# Fitting a minibinder to a DUF2946 domain

A tryptophan set in a loop was the landmark of this site on a DUF2946 domain-containing protein from Betaproteobacteria. Around it lay proline-containing loops, short strands and a helix with hydrophobic side chains.

Target sequence: MLRWPNVPACYGWLSLDPRGRWRMRGEALSHRGLTDFLNRQYAHDENGNYFVQNGPQRVFVALDYTPWVVHLPAPNRLETQVGETVSELRGAAIDEEGNLLLEIPPGIALLCDRDLPALLPCLRLADGAVADDDALLAAIAQEPGEISALTLVWQGQRVPVRTVRRCEVAQRYGFIASPQEAPPGAAP

Starting binder, 68 residues: MVSNKRLIKLLKEMAKEIIKKNPEFKKYLKENPDEGESFFAWFNAAFPGDEEFLEFFGEIRKDRRRRR

Here is the predicted structure of the unmutated complex.
Amino acid sequence: MLRWPNVPACYGWLSLDPRGRWRMRGEALSHRGLTDFLNRQYAHDENGNYFVQNGPQRVFVALDYTPWVVHLPAPNRLETQVGETVSELRGAAIDEEGNLLLEIPPGIALLCDRDLPALLPCLRLADGAVADDDALLAAIAQEPGEISALTLVWQGQRVPVRTVRRCEVAQRYGFIASPQEAPPGAAP
Amino acid sequence: MVSNKRLIKLLKEMAKEIIKKNPEFKKYLKENPDEGESFFAWFNAAFPGDEEFLEFFGEIRKDRRRRR
């Protein structure tokens, strides 16, 4: 006997906000058991759709921005919203709103806005000086898509900081911010 | 922040919406009780043994389920 070949997917119920909080129908979830489950079952497909695996059902996640959000639970430790330690930086980006994005192995991550002040001293100019406000504004204002004058220095790693536009981040990093239900007749 | 009562309501509404959009899936759940429990995995993760959930689950499955 064949199992249900098209297990119904769920859209429009689950989202991830810019602070890495799970939301159901827009309401922030704080229930530990559920949020632990969501964190453990968070995955993505080859097309860049992110979802939580709820048994046989994929519950697709609408992303307010990026599929990953990182924070600093301690001064020297970066963690994703699912509790995984971030040890490798592959690159960084800054958008026109002043958000810092980190390119990490699982994908593109937004640094939580509450932690940005703690990481600002890690943004450096070519001479090693901490970037001041004028340098940060210059990086934000330059042509999107180009490497800025900033370098992010974290735990002995040095990565360039690219200027990006927020609206282009999903395409640049290959994820789908708003997964869509397929038309009913598309395929069995 | 979502209260426990509100969260149970949201999870039930989500399950009902999926079943409403996929009427053949309700028949599948009735015929495959072990798969049906997996469909409610996050409900069980959030509220293990909750009577309101077990009652709701029984309603969807025609009350074939009696285990907690």
């Amino acid at each position: 006997m064949l199992r249900w070949p098209n297990v119904p997917a769920c859209y429009g119920w689950l989202s991830l906000d810019p602070r890495g909080r799970w939301r159901m129908r827009g309401e922030a979830l704080s229930h530990r058991g559920l949020t632990d489950f969501l964190n453990r079952q968070y995955a993505h497909d080859e097309n860049g759709n992110y979802f939580v695996q709820n048994g046989p059902q994929r519950v697709f996640v609408a992303l307010d921005y990026t599929p990953w959000v990182v924070h600093l639970p301690a001064p020297n430790r970066l963690e994703t919203q699912v509790g995984e330690t971030v040890s490798e930086l592959r690159g960084a980006a800054i958008d026109e709103e002043g958000n810092l994005l980190l390119e990490i192995p699982p994908g593109i991550a937004l640094l939580c806005d509450r932690d940005l002040p703690a990481l600002l001293p890690c943004l450096r100019l070519a001479d090693g000086a901490v970037a001041d406000d004028d340098a940060l504004l210059a990086a934000i204002a330059q042509e999107p898509g180009e490497i800025s004058a900033l370098t992010l220095v974290w735990q002995g790693q040095r990565v360039p900081v690219r200027t990006v536009r927020r609206c282009e981040v999903a395409q640049r990093y290959g994820f789908i911010a708003s997964p869509q239900e397929a038309p009913p007749g598309a395929a069995p | 922040m979502v209260s426990n009562k509100r969260l149970i309501k949201l999870l039930k509404e989500m399950a009902k919406e999926i079943i409403k959009k996929n009427p053949e899936f309700k028949k599948y759940l009735k015929e495959n009780p072990d798969e049906g429990e997996s469909f409610f995995a996050w409900f069980n993760a959030a509220f293990p043994g909750d009577e309101e959930f077990l009652e709701f689950f029984g309603e969807i499955r025609k009350d074939r389920r009696r285990r907690r």

All structures and effects on binding described here came from computation, not experiment. Each mutant was made from, and compared with, the best binder so far, called the parent sequence.

## 1. Asn22 to Leu, Ala45 to Met, Ala46 to Trp

With these substitutions, predicted binding got far worse, and no reliable pose emerged. Binder Asn22 had rested on target Pro8, while the third helix brought Ala45 against target Phe37 and the backbone of Ala46 to target His31. Larger side chains may have crowded this close approach.

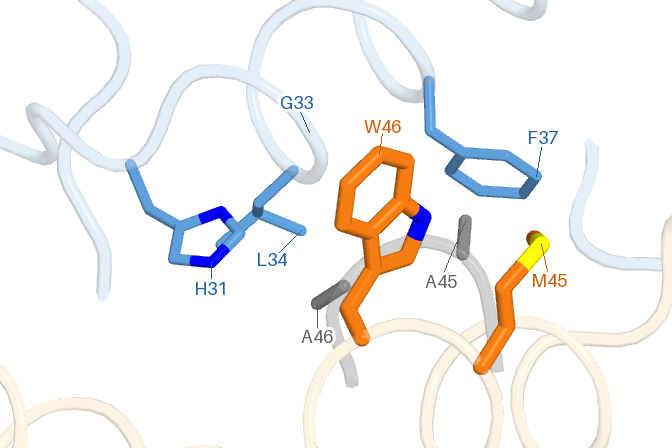
Ala46 to Trp and Ala45 to Met near target His31, Leu34 and Phe37, with old side chains gray, new ones orange and target residues blue. These views use one predicted model apiece and draw its polar contacts as dashes; the text counts only contacts that most of the models share.

## 2. Arg6 to Met, Lys21 to Glu, Glu35 to Lys, Phe39 to Tyr

Predicted binding went down sharply, leaving the placement uncertain. Binder Arg6, Lys21 and Glu35 had formed salt bridges with target Glu27, Glu181 and Arg3, respectively. Removing one charge and reversing two probably hurt, though the change at Phe39, beside target Gln57, could have contributed.

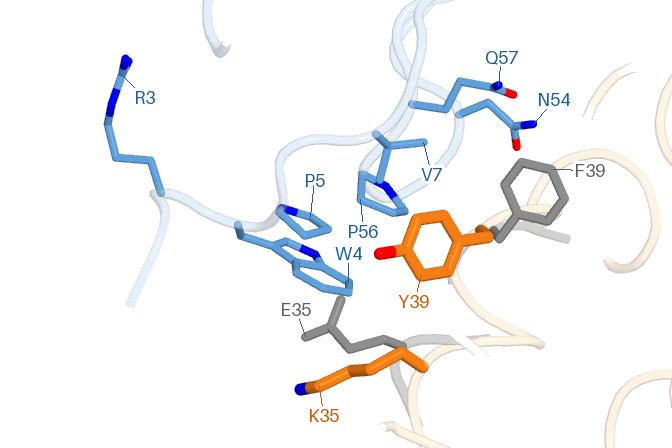
Phe39 to Tyr and Glu35 to Lys near target Arg3, Asn54 and Gln57.

## 3. Ala46 to Gly

Against the parent sequence, this mutant was predicted to be weaker. The backbone hydrogen bond to target His31 survived, so contacts did not explain the loss. Glycine's flexibility may have loosened the binder's third helix.

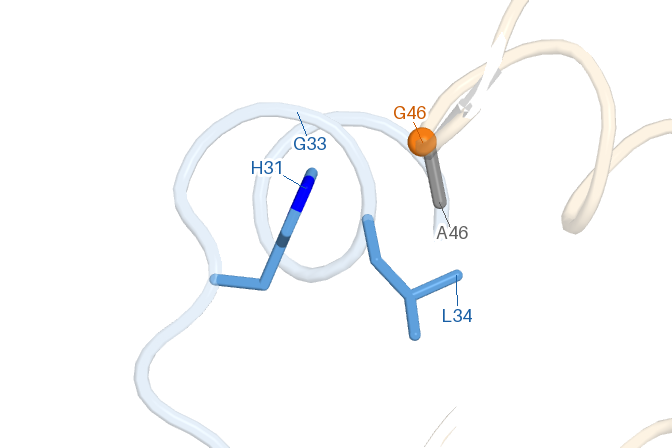
Ala46 to Gly beside target His31, Gly33 and Leu34.

## 4. Ile18 to Val, Glu24 to Gln, Phe25 to Asn, Ala45 to Glu

Introducing these substitutions lowered predicted affinity. Binder Val18 traded target Cys10 for Gln57, Asn25 lost target Pro8, and Gln24 made no lasting contact. Binder Phe39 and Ala41 also lost their backbone hydrogen bonds to target Asn54. Gains, including a salt bridge from Glu45 to target Arg40, apparently could not compensate.

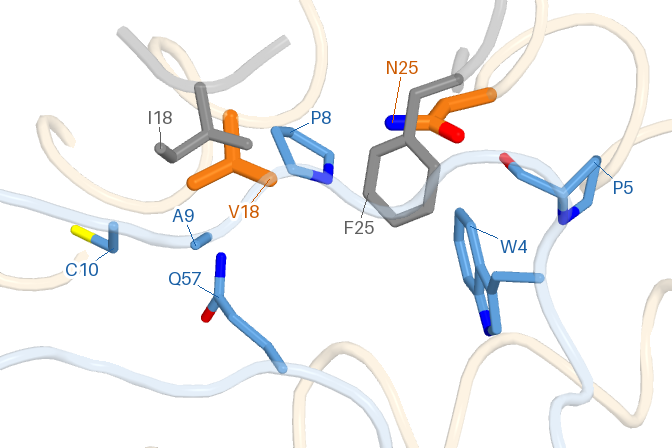
Ile18 to Val and Phe25 to Asn near target Trp4, Pro8, Cys10 and Gln57.

## 5. Ala41 to Val

Binding was expected to decrease with this substitution. Valine still touched target Phe37, but the backbone hydrogen bond to target Asn54 disappeared, as did binder Ile18's contact with target Pro8. A branched side chain may have fitted this helical position awkwardly.

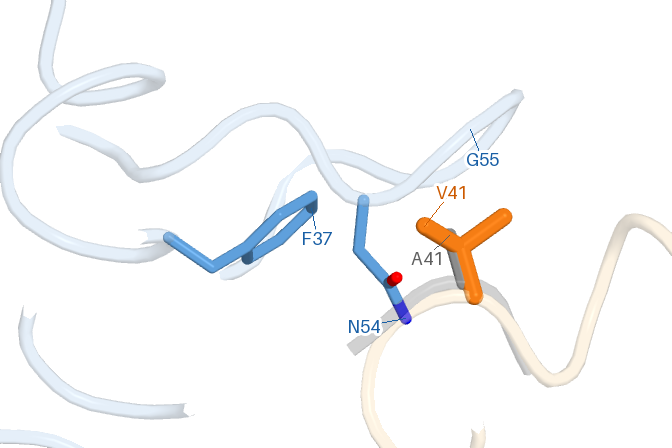
Ala41 to Val beside target Phe37, Asn54 and Gly55.

## 6. Met1 to Val

Here, predicted binding stayed about where it was. Methionine had lain against target Ala28 and Ser30, which valine only grazed, suggesting that this terminal packing mattered little. The parent sequence was kept.

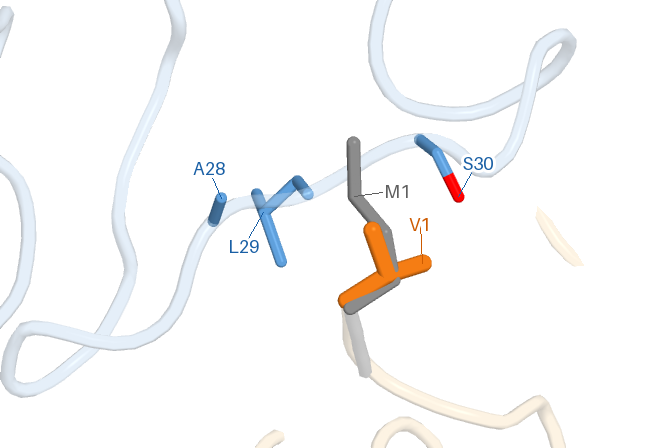
Met1 to Val near target Ala28, Leu29 and Ser30.

## 7. Leu10 to Asp, Glu13 to Arg, Tyr28 to Ile

Predicted binding fell steeply, with no dependable pose. Binder Leu10 had packed against target Met24 and Arg25, Glu13 against target Trp13, and Tyr28 against target Arg3 and Trp4. Burying aspartate against methionine was a plausible cost, but was never tested alone.

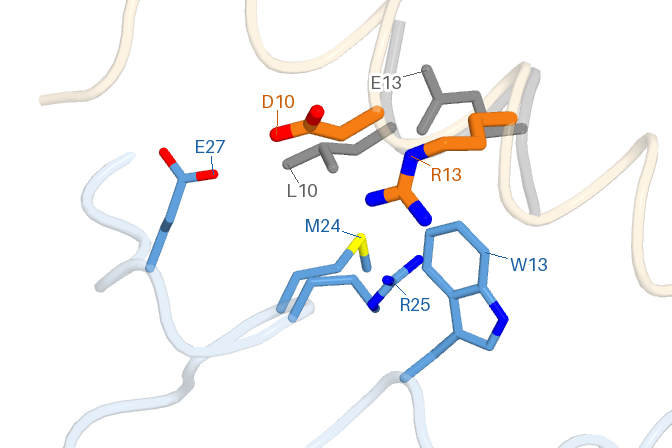
Leu10 to Asp and Glu13 to Arg, laid onto the parent's pose near target Trp13, Met24 and Arg25.

## 8. Val2 to Pro, Leu10 to Ile, Met14 to Phe, Tyr28 to Phe

This mutant was modelled as weaker than the parent sequence. Proline, which has no amide hydrogen, lost binder Val2's backbone hydrogen bond with target Ala28. Ile10 kept target Met24 but lost Arg25, Phe14 retained target Cys10 and Trp13, and Phe28 exchanged target Arg3 for Pro5. Binder Ala41's bond to target Asn54 also went, so several small losses may have added up.

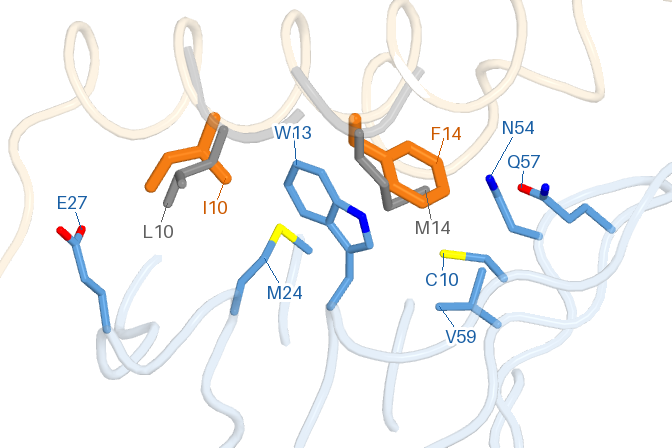
Met14 to Phe and Leu10 to Ile near target Cys10, Trp13 and Met24.

## 9. Ser38 to Gly, Ala41 to Ser, Trp42 to Met

Introducing this trio into the third helix raised predicted affinity, and all three were carried forward. Binder Met42 kept tryptophan's packing against target Leu34, Phe37, Leu38 and Asn54, and its backbone hydrogen bond to Asn54, while giving up Met24 and Val59. Flexible methionine may have settled more comfortably into this hydrophobic patch, though its effect was not isolated.

Binder Gly38, like serine, only brushed the target. Ser41 still touched target Phe37 but lacked the bond to Asn54, so losing that bond alone probably did not explain the earlier valine result.

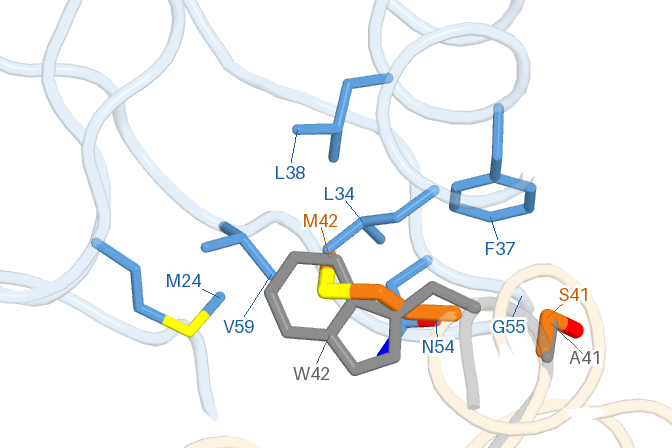
Trp42 to Met and Ala41 to Ser near target Leu34, Phe37, Leu38 and Asn54.

## 10. Leu11 to Phe, Met14 to Ile, Asn22 to Phe, Ala45 to Arg

Binding was expected to decrease greatly, and the complex could not be modelled convincingly. Binder Leu11 had met target Met24, and Met14 had lain on target Cys10 and Trp13. Reshaping both, while adding bulk beside target Pro8 and Phe37, may have spoiled the fit.

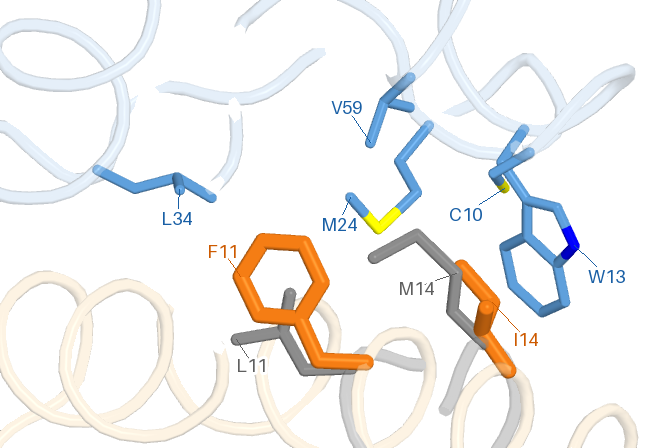
Met14 to Ile and Leu11 to Phe, laid onto the parent's pose near target Cys10, Trp13 and Met24.

## 11. Phe57 to Arg

For this substitution, predicted binding got better, and arginine joined the parent sequence. Neither side chain at this position in the binder's fourth helix held a contact with the target, so the interface offered no explanation. An indirect effect on the binder's fold or charge was possible.

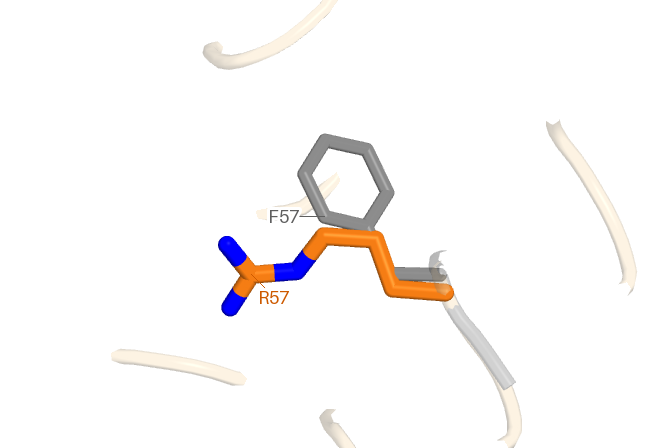
Phe57 to Arg, with no target residue close enough to draw.

## 12. Lys9 to Glu

Predicted binding stayed put, and the substitution was not kept. Neither residue engaged the target from this first-helix position, which probably explained why reversing the charge was tolerated.

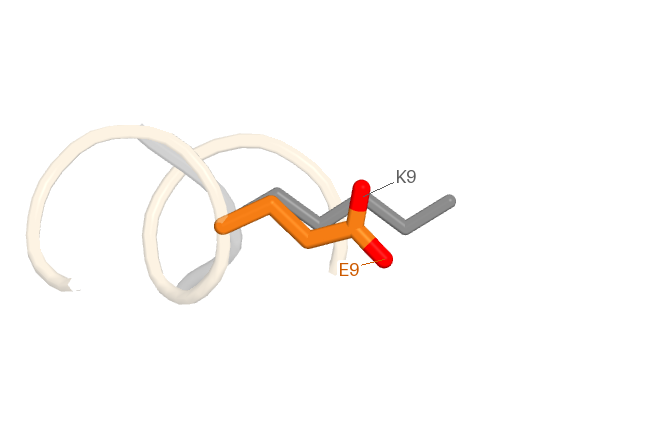
Lys9 to Glu, with no target residue within drawing range.

## 13. Asn22 to Ile

Mutant and parent sequence were predicted to be roughly equivalent, so asparagine stayed. Isoleucine preserved the contact with target Pro8. Binder Ile18 and Lys21 gained contacts with target Ala9, and Met14 swapped target Cys10 for Val59, without net benefit. A hydrophobic residue was thus tolerable at this loop position.

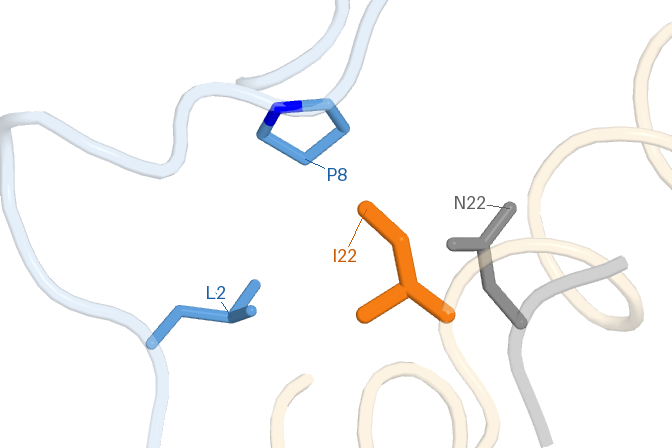
Asn22 to Ile near target Leu2 and Pro8.

## 14. Asn4 to Leu, Glu13 to Tyr, Tyr28 to Ile, Phe39 to Thr

These substitutions lowered predicted affinity drastically, and no trustworthy pose remained. Binder Asn4 had only skimmed target His31, but Glu13, Tyr28 and Phe39 had packed against target Trp13, Trp4 and Gln57, respectively. Replacing two aromatic rings with short branched side chains may have left gaps. Mutant 7 had also altered positions 13 and 28, so their effects remained entangled.

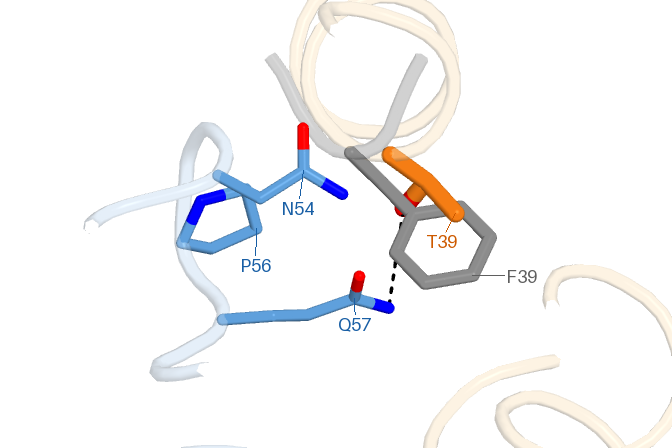
Phe39 to Thr near target Asn54, Pro56 and Gln57.

## 15. Asn4 to Asp, Ile8 to Met, Phe40 to Leu, Arg61 to Leu

Binding was expected to increase, and all four entered the parent sequence. Binder Asp4 and Leu40 only grazed target His31 and Asn54, respectively, while Met8 and Leu61 made no lasting contact. Elsewhere, binder Met42 gained target Val59 and Glu35 gained Pro56, although Gly38 lost a backbone bond to target Gly55 and Phe47 left His31. A subtle reseating may have helped, but no single substitution could be credited.

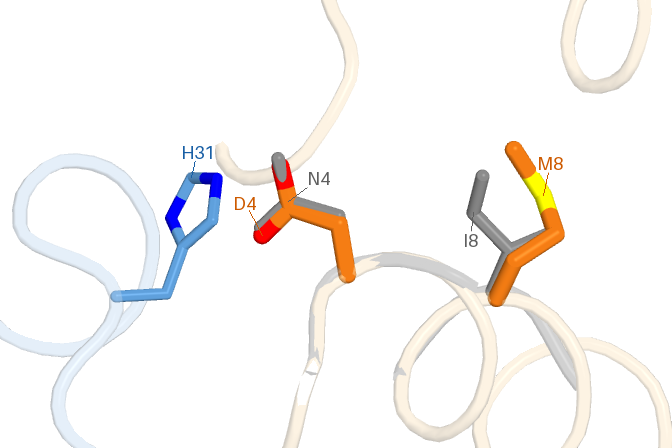
Asn4 to Asp and Ile8 to Met, shown with target His31.

## 16. Asn44 to Glu

With glutamate here, predicted binding remained much the same, and the parent sequence stood. Although it belonged to the binder's third helix, this position made no persistent contact with either side chain.

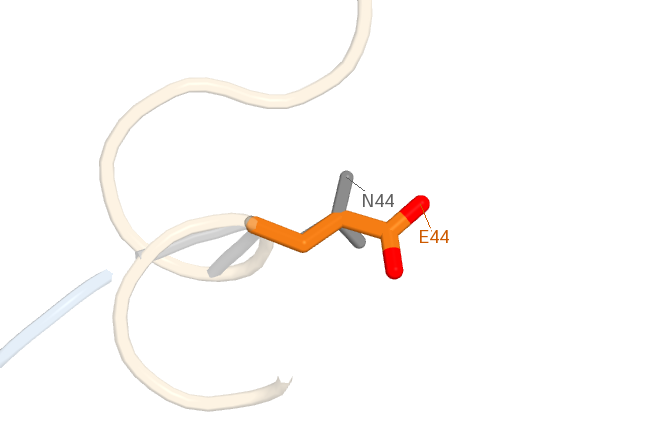
Asn44 to Glu, with no target residue near enough to show.

## 17. Leu7 to Val

Predicted binding held level, and leucine was retained. The shorter valine only brushed target His31 and Leu34, while binder Phe47 and Ala46 gained contacts with those residues, perhaps compensating. Binder Leu10 lost its contact with target Trp13.

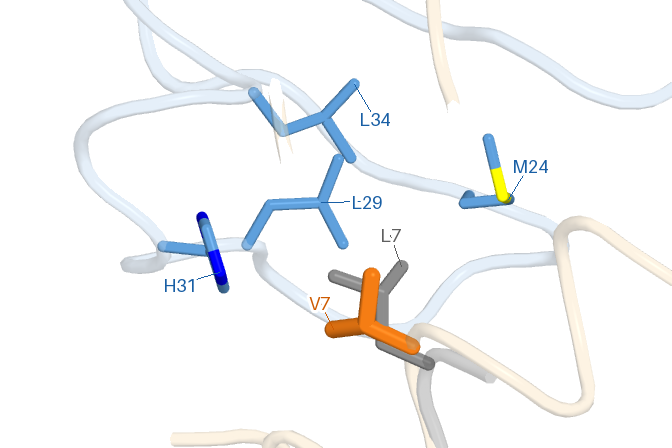
Leu7 to Val near target Leu29, His31 and Leu34.

## What the predictions favored

The best design was mutant 15, which also carried the substitutions of mutants 9 and 11. It had a confidently modelled interface and was predicted to bind far better than the starting binder.

Final binder: MVSDKRLMKLLKEMAKEIIKKNPEFKKYLKENPDEGEGFLSMFNAAFPGDEEFLEFRGEILKDRRRRR

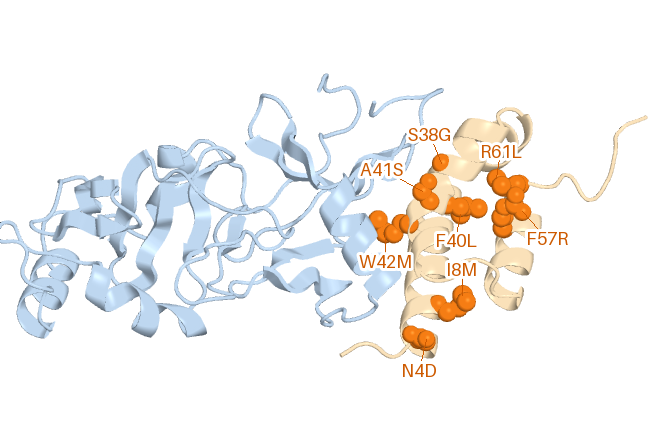
The final complex, with the target pale blue, the binder pale orange and side chains that differ from the start as orange spheres.

The predictions favored a hydrophobic face on the binder's first helix, with Leu10, Leu11, Met14 and Ile18 covering target Met24, Trp13, Cys10 and Pro8. At its edges, binder Glu17 hydrogen-bonded to target Trp13, Arg6 paired with target Glu27, and the Val2 backbone bonded to target Ala28. Aromatic binder residues at 25 and 28 covered the target's stretch from Trp4 to Pro8.

In the third helix, the favored arrangement was flexible, hydrophobic Met42 against target Leu34, Phe37, Leu38 and Val59, with small residues at binder positions 41, 45 and 46 and Phe39 against target Gln57. The backbones of binder residues 39 and 42 bonded to target Asn54, and that of 46 to His31.

The clearest things to avoid were valine at binder position 41 and glycine at 46, each unfavorable alone. Bulk at 45 and 46, charge at 10, disrupted salt bridges and lost aromatic rings were also suspect, though only from combined mutants. Binder positions 1, 7, 9, 22 and 44 tolerated the single substitutions tried, while the predicted gain with Arg57 suggested that positions away from the interface also deserved attention.